# Fitting a nanobody to a bacterial monooxygenase

The surface this nanobody covers belongs to a bacterial antibiotic biosynthesis monooxygenase. It runs from a helical face bearing arginines and nonpolar side chains, across a proline-rich loop, to several strands.

The target sequence: MYAMTGKLYAKPGKRDQFIQVLLQAAEMVSELPECHMYLVTKDISNEDTISVIEIWDTKEAHDASLKIDEIREIIRGAMPLMGDPPKSVEMEVIGGYGLNL

The starting nanobody: EVQLVESGGGLVQPGGSLRLSCAASGRIDGGYVMGWFRQAPGQEREFVALIETETDTTDYSDSAKGRFTISRDNAKNTVYLQMNSLKPEDTGVYFCAAFWLGPFSKTYWGQGTQVTVSS

This is the structural model for those sequences.
Amino acid sequence: MYAMTGKLYAKPGKRDQFIQVLLQAAEMVSELPECHMYLVTKDISNEDTISVIEIWDTKEAHDASLKIDEIREIIRGAMPLMGDPPKSVEMEVIGGYGLNL
Amino acid sequence: EVQLVESGGGLVQPGGSLRLSCAASGRIDGGYVMGWFRQAPGQEREFVALIETETDTTDYSDSAKGRFTISRDNAKNTVYLQMNSLKPEDTGVYFCAAFWLGPFSKTYWGQGTQVTVSS
């Protein structure tokens, strides 16, 4: 399985609004059977940072989700809320606990 | 993979104008954002201007509003920053970036172009 983490950076005072946009996207993604995890988190130490944690069947399934018009429209709402550009890390799932497969 | 190359920086007097260009060497799909960030010596990098590549919707920092205009030429795969009424505080290295607004993709950065505004 394909995993990624993304750090997103909000403008000062805009993190909660940015999170609401991301939660709307997460709800749309929840309808995709290829997505196994989509978590939106607040950084405890940095008030402007959001981390998203995702697990997908494949990288191709993840990349295809970016082309879904409804998801693109929701994410476009984040444009005025974003500070620095995102940083992401791609990973291969090897094993562990928490997924019911 | 995308590579970004900035050009158009230079030395200009206060009140002058410059046009920065950012040429992308790969395809950037619609829905990506391209934009400009700047960094003065000893300062944090700061947002200047963004353009969304599907709708041409723009966003500007407070310091850029009314003086700078971001635009793009899709045929040339190039983004421009027209900078007018330049001030000494606009001095810095200007970086082009391309990225998706969500957590889904890699951010691409150019190497930067120097802008110096001095009298």
């Amino acid at each position: 399985m394909y995993a990624m983490t993304g750090k997103l950076y909000a403008k000062p005072g805009k993190r909660d609004q940015f999170i609401q946009v991301l939660l709307q996207a997460a709800e749309m993604v929840s309808e995709l059977p290829e997505c196994h995890m989509y978590l939106v988190t607040k950084d405890i130490s940095n008030e402007d940072t959001i981390s998203v944690i995702e697990i997908w069947d494949t990288k191709e399934a993840h990349d295809a989700s970016l082309k879904i018009d409804e998801i693109r429209e929701i994410i476009r709402g984040a444009m005025p809320l974003m500070g620095d550009p995102p940083k992401s890390v791609e990973m291969e799932v090897i094993g562990g606990y928490g997924l019911n497969l | 993979e995308v590579q970004l190359v900035e050009s158009g920086g230079g030395l200009v007097q206060p009140g002058g104008s410059l046009r920065l260009s950012c040429a992308a060497s790969g395809r950037i799909d619609g829905g990506y954002v391209m934009g400009w960030f700047r960094q003065a010596p000893g300062q944090e990098r700061e947002f200047v201007a963004l353009i969304e590549t599907e709708t041409d919707t723009t966003d500007y920092s407070d310091s850029a509003k009314g003086r700078f205009t971001i635009s793009r030429d899709n045929a040339k795969n190039t983004v421009y920053l027209q900078m007018n009424s330049l001030k000494p505080e606009d001095t810095g290295v200007y970086f082009c970036a391309a990225f998706w607004l969500g957590p889904f993709s890699k951010t691409y950065w150019g190497q930067g172009t120097q802008v110096t505004v001095s009298s």

Numbering is sequential along each chain and follows no antibody scheme. All structures and binding outcomes here are computed, not measured.

Each mutant is built on the template, the best design so far, and compared with it. Substitutions carry forward only when a mutant becomes the new template.

## Glu52Asp

Problem: Would Glu52Asp be preferred over the starting nanobody for engaging the target?

Solution: Yes, it is predicted to bind better, and it becomes the template. This CDR2 residue keeps its salt bridge to target Arg76 and its contact with Met79, but stops packing against the arginine. Aspartate is one methylene shorter, so it may supply the same charge with less flexibility to lose.

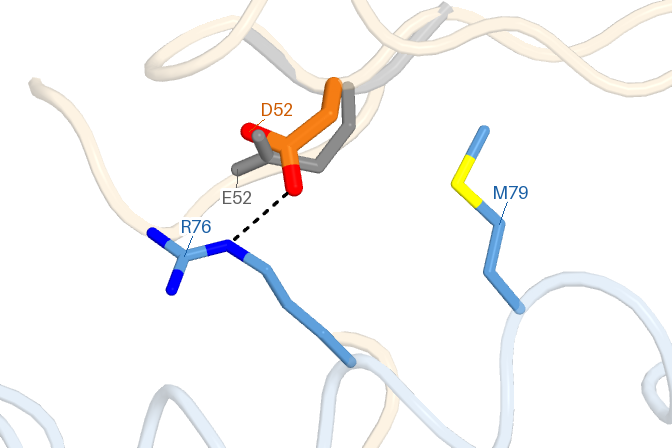
Glu52Asp, with the old side chain in gray, the new one in orange, and target Arg76 and Met79 in blue. In every panel, a dashed line is a polar contact in that particular model; the text goes by what most predictions agree on, which may be fewer bonds.

## Trp100Gly/Ser105Gly

Problem: Does the Trp100Gly/Ser105Gly mutant hold the target more tightly?

Solution: Seemingly not; its predicted grip loosens. In CDR3, Trp100 lies against target Leu66, Arg72 and Ile75, whereas glycine finds no lasting partner. Position 105 keeps its backbone hydrogen bond to target Ser88. The missing indole is the likelier cause, although this pair cannot separate the two substitutions.

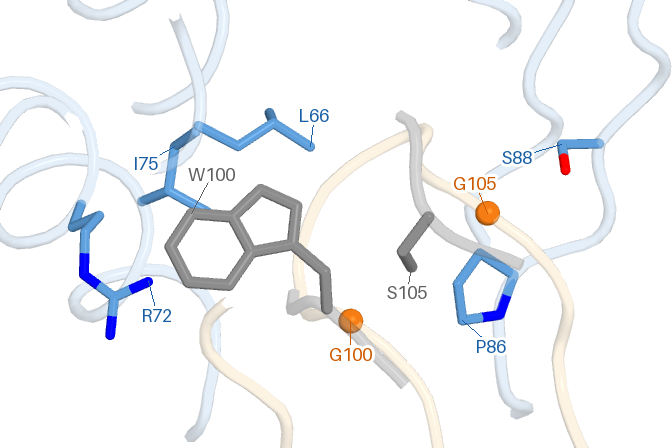
Trp100Gly/Ser105Gly with target Leu66, Arg72, Ile75 and Ser88.

## Gly30Lys/Pro103Arg

Problem: In terms of binding, is Gly30Lys/Pro103Arg an improvement or a regression?

Solution: A predicted improvement, and both substitutions enter the template. In CDR3, Pro103 touches target Leu8 and Val52. Arginine instead hydrogen-bonds to target Tyr38 and Ser65, packs against Tyr38, Leu66 and Ile75, and forms a salt bridge with target Glu54. In CDR1, Lys30 turns a glancing contact with target Arg72 into packing, at the price of bringing like charges together. The arginine's polar network plausibly explains the gain, but neither substitution is tested alone.

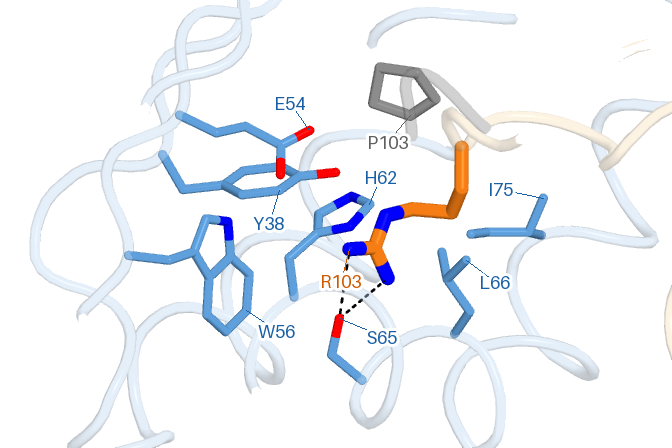
Pro103Arg with target Tyr38, Glu54, Ser65, Leu66 and Ile75.

## Asp59Trp/Phe99Tyr

Problem: Could Asp59Trp/Phe99Tyr cost the binder some of its grip?

Solution: Yes, the modelled grip loosens greatly, and the nanobody shifts on the target. In CDR2, Trp59 keeps contact with target Met79 and Pro80 and adds Arg76, but loses aspartate's salt bridge to Lys11. In CDR3, Phe99 rests on target Met82, Pro85 and Pro86, while tyrosine only grazes Met79. Either loss could be responsible.

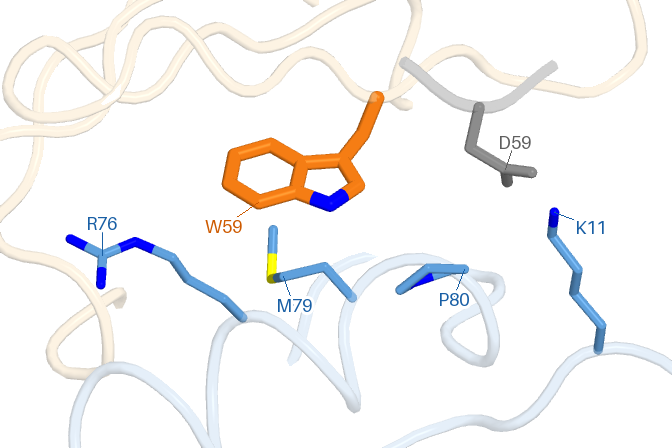
Asp59Trp with target Lys11, Arg76, Met79 and Pro80.

## Gly102Phe

Problem: Would Gly102Phe be preferred over the template?

Solution: No, the template is predicted to bind far better. This CDR3 glycine only brushes target Leu8, Leu22 and Ile75. Phenylalanine reaches target Phe18, Val21, Leu22, Ile75, Ala78 and Met82. That apparently good hydrophobic match does not explain the result; perhaps the loop needs glycine's small size or backbone freedom.

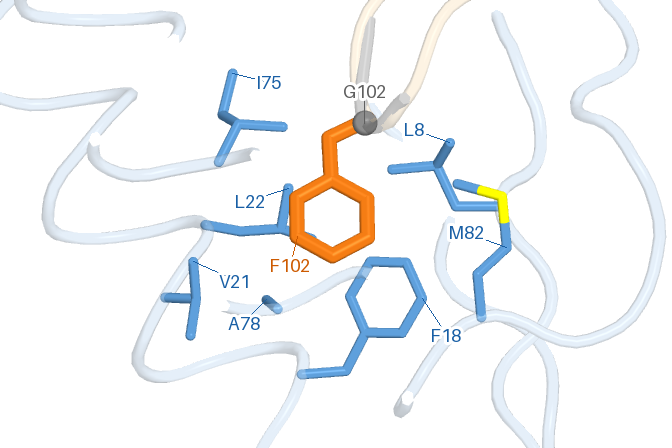
Gly102Phe with target Phe18, Val21, Leu22, Ile75, Ala78 and Met82.

## Thr58Ile

Problem: Does the Thr58Ile mutant hold on more tightly?

Solution: Seemingly not; its computed grip stays similar, and threonine remains. Either side chain at this CDR2 position merely skims target Met79, so added hydrophobicity probably has little to act on.

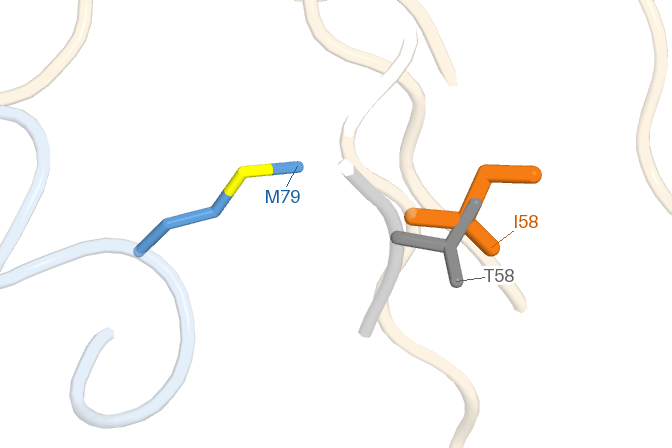
Thr58Ile with target Met79.

## Asp59Trp

Problem: Is Asp59Trp alone an improvement or a regression?

Solution: A large predicted regression. Tryptophan again trades the salt bridge to target Lys11 for contact with Arg76, while staying against Met79 and Pro80. This substitution is thus damaging even with the binder's Phe99 intact, suggesting that extra bulk cannot replace the charge pair.

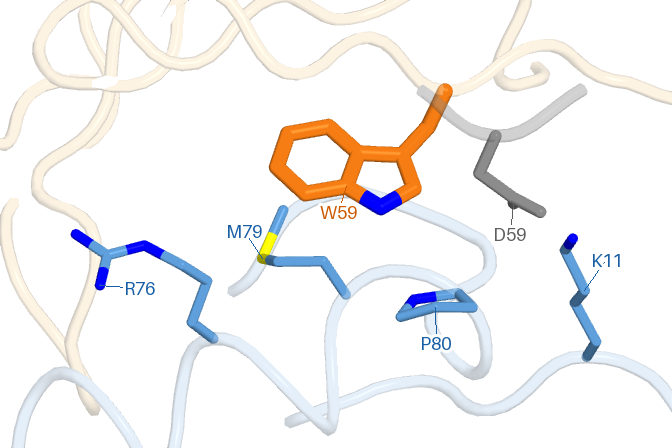
Asp59Trp beside target Lys11, Arg76, Met79 and Pro80.

## Gly31Asn

Problem: Could Gly31Asn weaken the binder's hold?

Solution: Yes, the predicted hold weakens sharply. This CDR1 glycine hardly meets target Arg72, and asparagine adds a hydrogen bond to it. Elsewhere, however, the binder's Arg103 loses target Ser65 and Ile75, and its Leu50 loses target Met79. The local gain may come at the expense of the wider fit.

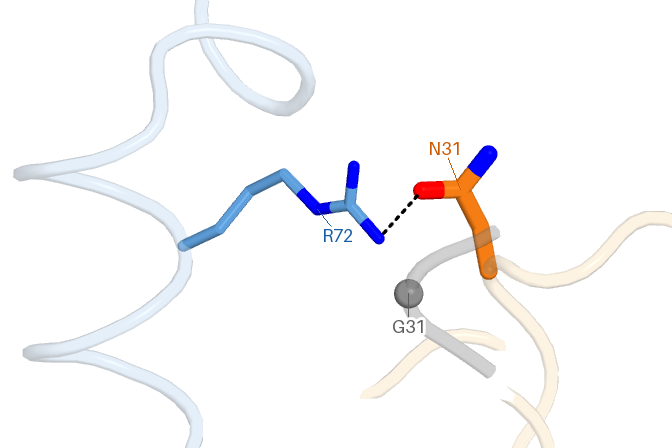
Gly31Asn with target Arg72.

## Leu101Ile

Problem: Would Leu101Ile be preferred for engaging the target?

Solution: No; neither design is predicted to bind better, so leucine stays. Both isomers pack against target Ile75, Met79 and Met82, with isoleucine exchanging Arg76 for Ala78. This patch under CDR3 appears to accept either branching pattern.

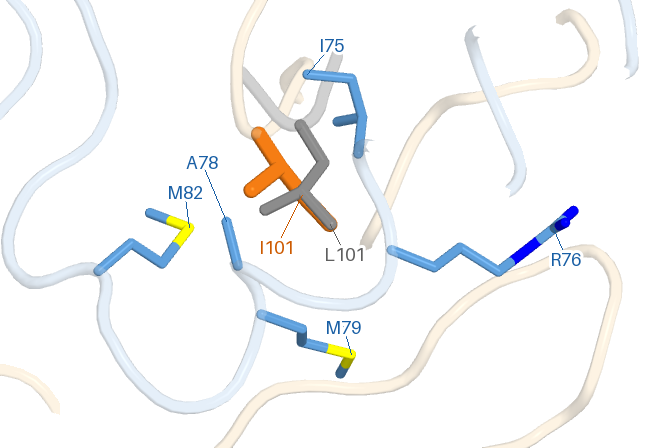
Leu101Ile with target Ile75, Arg76, Ala78, Met79 and Met82.

## Thr55Lys

Problem: Does Thr55Lys give a tighter grip?

Solution: Seemingly not; the modelled grip is similar, and the template stands. Like threonine, lysine at this CDR2 position lies against target Arg76, now with like charges close together. Its flexible chain may let water soften the repulsion.

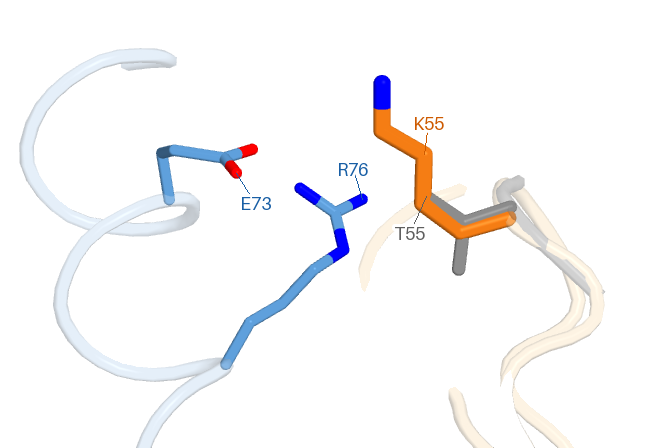
Thr55Lys with target Glu73 and Arg76.

## Phe99Gln

Problem: For binding, is Phe99Gln a step forward or back?

Solution: A long step back, by prediction. The mutant cannot be placed reliably on the target, so its contacts are unknown. A flexible, polar amide is presumably a poor replacement for a ring lying on target Met82, Pro85 and Pro86.

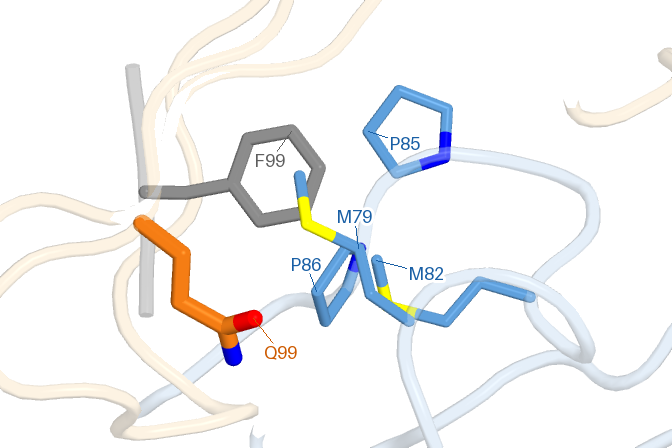
Phe99Gln with target Met79, Met82, Pro85 and Pro86.

## Phe104Arg

Problem: Could Phe104Arg cost the binder some grip?

Solution: Yes, the computed grip loosens greatly. In the template, this CDR3 ring covers target Met4, Gly6, Lys7, Leu8, Val52, Pro86 and Ser88. Arginine keeps only Met4 and turns toward target His62 and Leu66, hydrogen-bonding to His62 and pairing with Asp63, but also approaching the target's positive Lys59. These polar bonds apparently cannot repay leaving the largely nonpolar strand surface.

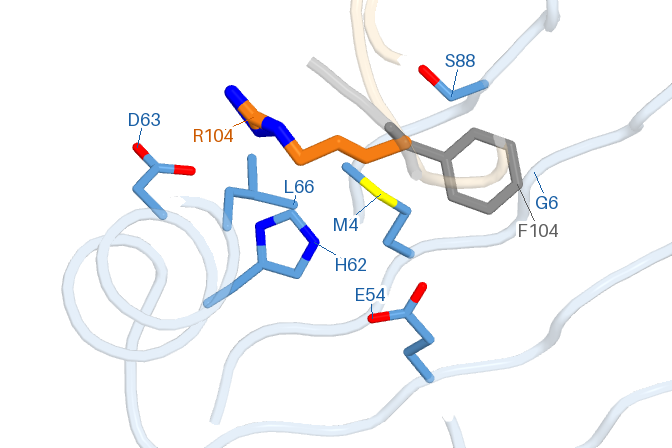
Phe104Arg with target Met4, Gly6, His62, Asp63 and Leu66.

## Ile51Tyr/Leu101Gly

Problem: Would Ile51Tyr/Leu101Gly be preferred over the template?

Solution: No, the template is expected to bind far better. Position 51 in CDR2 goes from a faint touch on target Met79 to no stable contact. Gly101 gives up leucine's packing against target Ile75, Arg76, Met79 and Met82. The nanobody also moves, drawing its framework Phe37 and Phe47 off target Pro85 and Lys11. Losing leucine is the natural suspect, though the tyrosine may disturb the binder too.

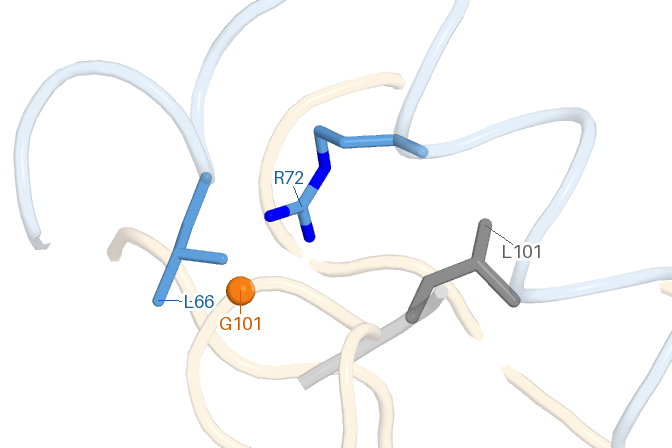
Leu101Gly with target Leu66 and Arg72, the old binder superimposed on the new pose.

## Asp52Tyr

Problem: Does the Asp52Tyr mutant hold the target more tightly?

Solution: Seemingly not; its predicted grip is far looser, and no trustworthy arrangement of the complex emerges. Aspartate pairs with target Arg76 and touches Met79. Glutamate also makes that salt bridge, so tyrosine's lack of charge, its bulk, or both are probably at fault.

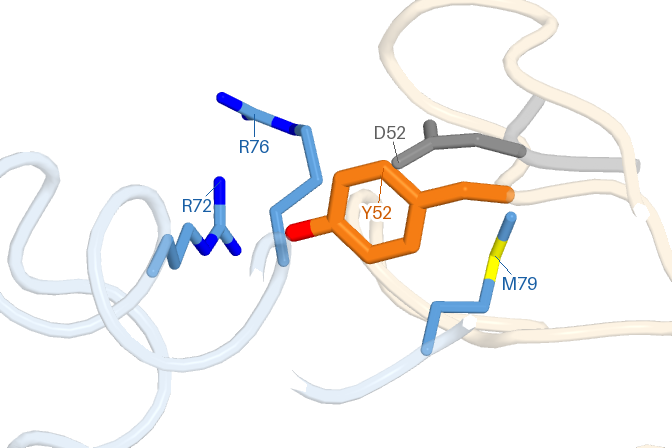
Asp52Tyr with target Arg72, Arg76 and Met79.

## Asp59Ile

Problem: Is Asp59Ile an improvement or a regression in binding?

Solution: A large computed regression. Isoleucine keeps contact with target Met79 but loses Pro80 and the salt bridge to Lys11. Two very differently shaped uncharged residues now fare poorly here, which points to the charge as the important feature.

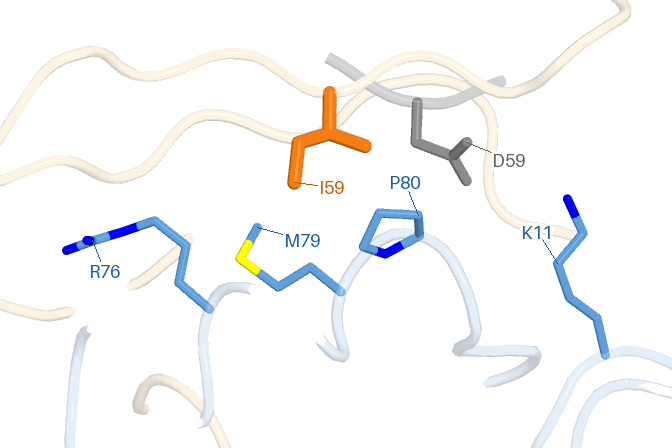
Asp59Ile with target Lys11, Met79 and Pro80.

## Trp100Asp

Problem: Could Trp100Asp loosen the binder's hold?

Solution: Yes, the predicted hold is much weaker. Aspartate replaces packing against target Leu66 and Arg72 with a salt bridge to Arg72, while the binder's Glu54 loses its own bridge to that arginine. The mutant seems to surrender a broad contact merely to relocate a charge pair.

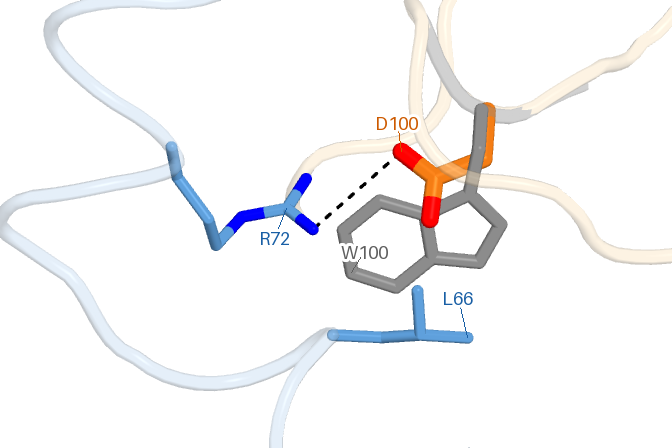
Trp100Asp with target Leu66 and Arg72.

## Phe104Leu

Problem: Would Phe104Leu be preferred for engaging the target?

Solution: Yes, it is predicted to bind better, and it becomes the template. Leucine keeps target Met4, Gly6, Leu8 and Val52, releases Lys7, Pro86 and Ser88, and adds Thr5 and a backbone hydrogen bond to His62. The binder's Asp29 gains a salt bridge to target Lys67, while its Arg103 loses the one to target Glu54. Unlike arginine, leucine preserves the nonpolar match, and its smaller size may help the loop settle.

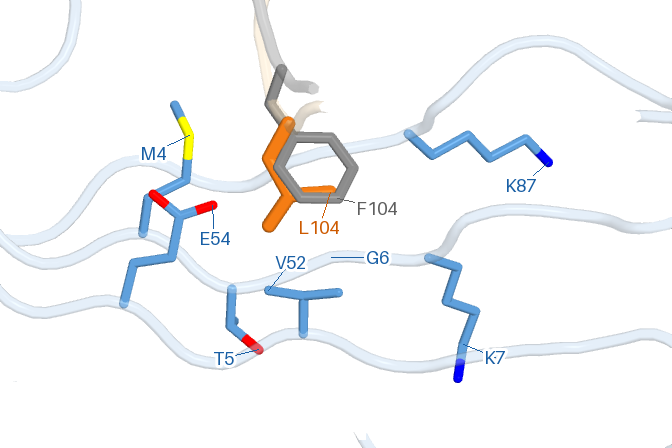
Phe104Leu with target Met4, Thr5, Gly6, Lys7 and Val52.

## Phe99Leu

Problem: Does the Phe99Leu mutant hold on more tightly?

Solution: Seemingly not; its modelled grip loosens greatly, and its position on the target is uncertain. With leucine faring poorly as well as glutamine, hydrophobicity alone looks insufficient. Target Met82, Pro85 and Pro86 probably favor a flat aromatic face, a common partner for proline rings.

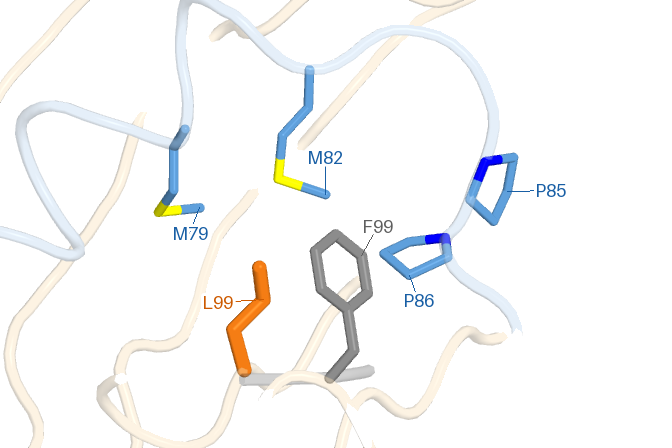
Phe99Leu with target Met79, Met82, Pro85 and Pro86.

## Asp59Met/Arg103Leu

Problem: Is Asp59Met/Arg103Leu an improvement or a regression over the template?

Solution: A large predicted regression. Met59 touches target Met79 and Pro80 but cannot pair with Lys11. Leu103 rests against target Tyr38, without arginine's hydrogen bonds to Tyr38 and Ser65 or its reach to Leu66 and Ile75. Because other replacements of the binder's Asp59 are very costly alone, the share due to position 103 is unknown.

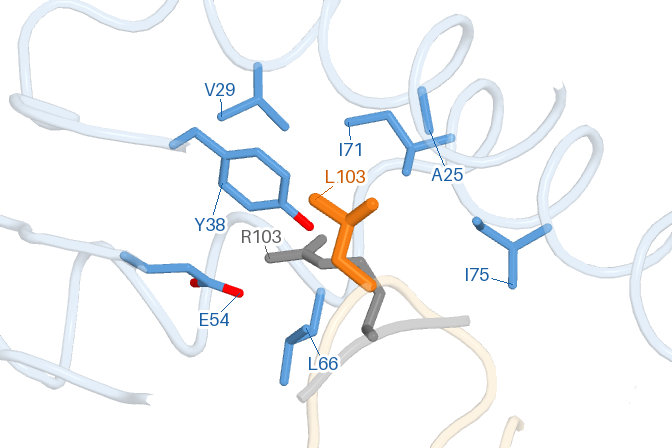
Arg103Leu with target Tyr38, Glu54, Leu66 and Ile75.

## What this target wants from a binder

The best design overall carries Gly30Lys/Glu52Asp/Pro103Arg/Phe104Leu. It is predicted to bind far better than the start, with a confidently modelled interface.

Its sequence: EVQLVESGGGLVQPGGSLRLSCAASGRIDKGYVMGWFRQAPGQEREFVALIDTETDTTDYSDSAKGRFTISRDNAKNTVYLQMNSLKPEDTGVYFCAAFWLGRLSKTYWGQGTQVTVSS

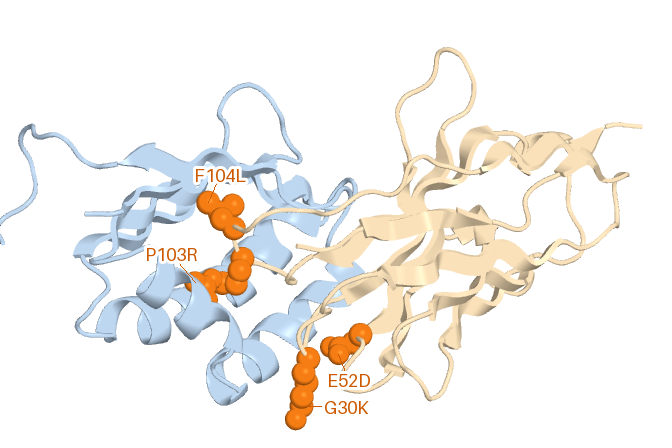
The final complex, with the target pale blue, the binder pale orange, and side chains that differ from the start as orange spheres.

The predictions favor short acidic side chains in CDR2: Asp52 facing target Arg76, and Asp59 facing target Lys11. In CDR3 they favor nonpolar shapes matched to each site: phenylalanine at 99 on the target's prolines, tryptophan at 100 against target Leu66 and Arg72, leucine or isoleucine at 101 by the target's methionines, and leucine at 104 on its strands. Arginine at 103, bonding to target Tyr38 and Ser65, also appears favored, though only paired substitutions support it.

Binder positions 55 and 58 tolerate the substitutions tried, without predicted gain. The models argue against removing either aspartate's charge, enlarging the binder's Gly31 or Gly102, and placing polar or charged side chains at 99, 100 or 104, even where these offer a new hydrogen bond or salt bridge.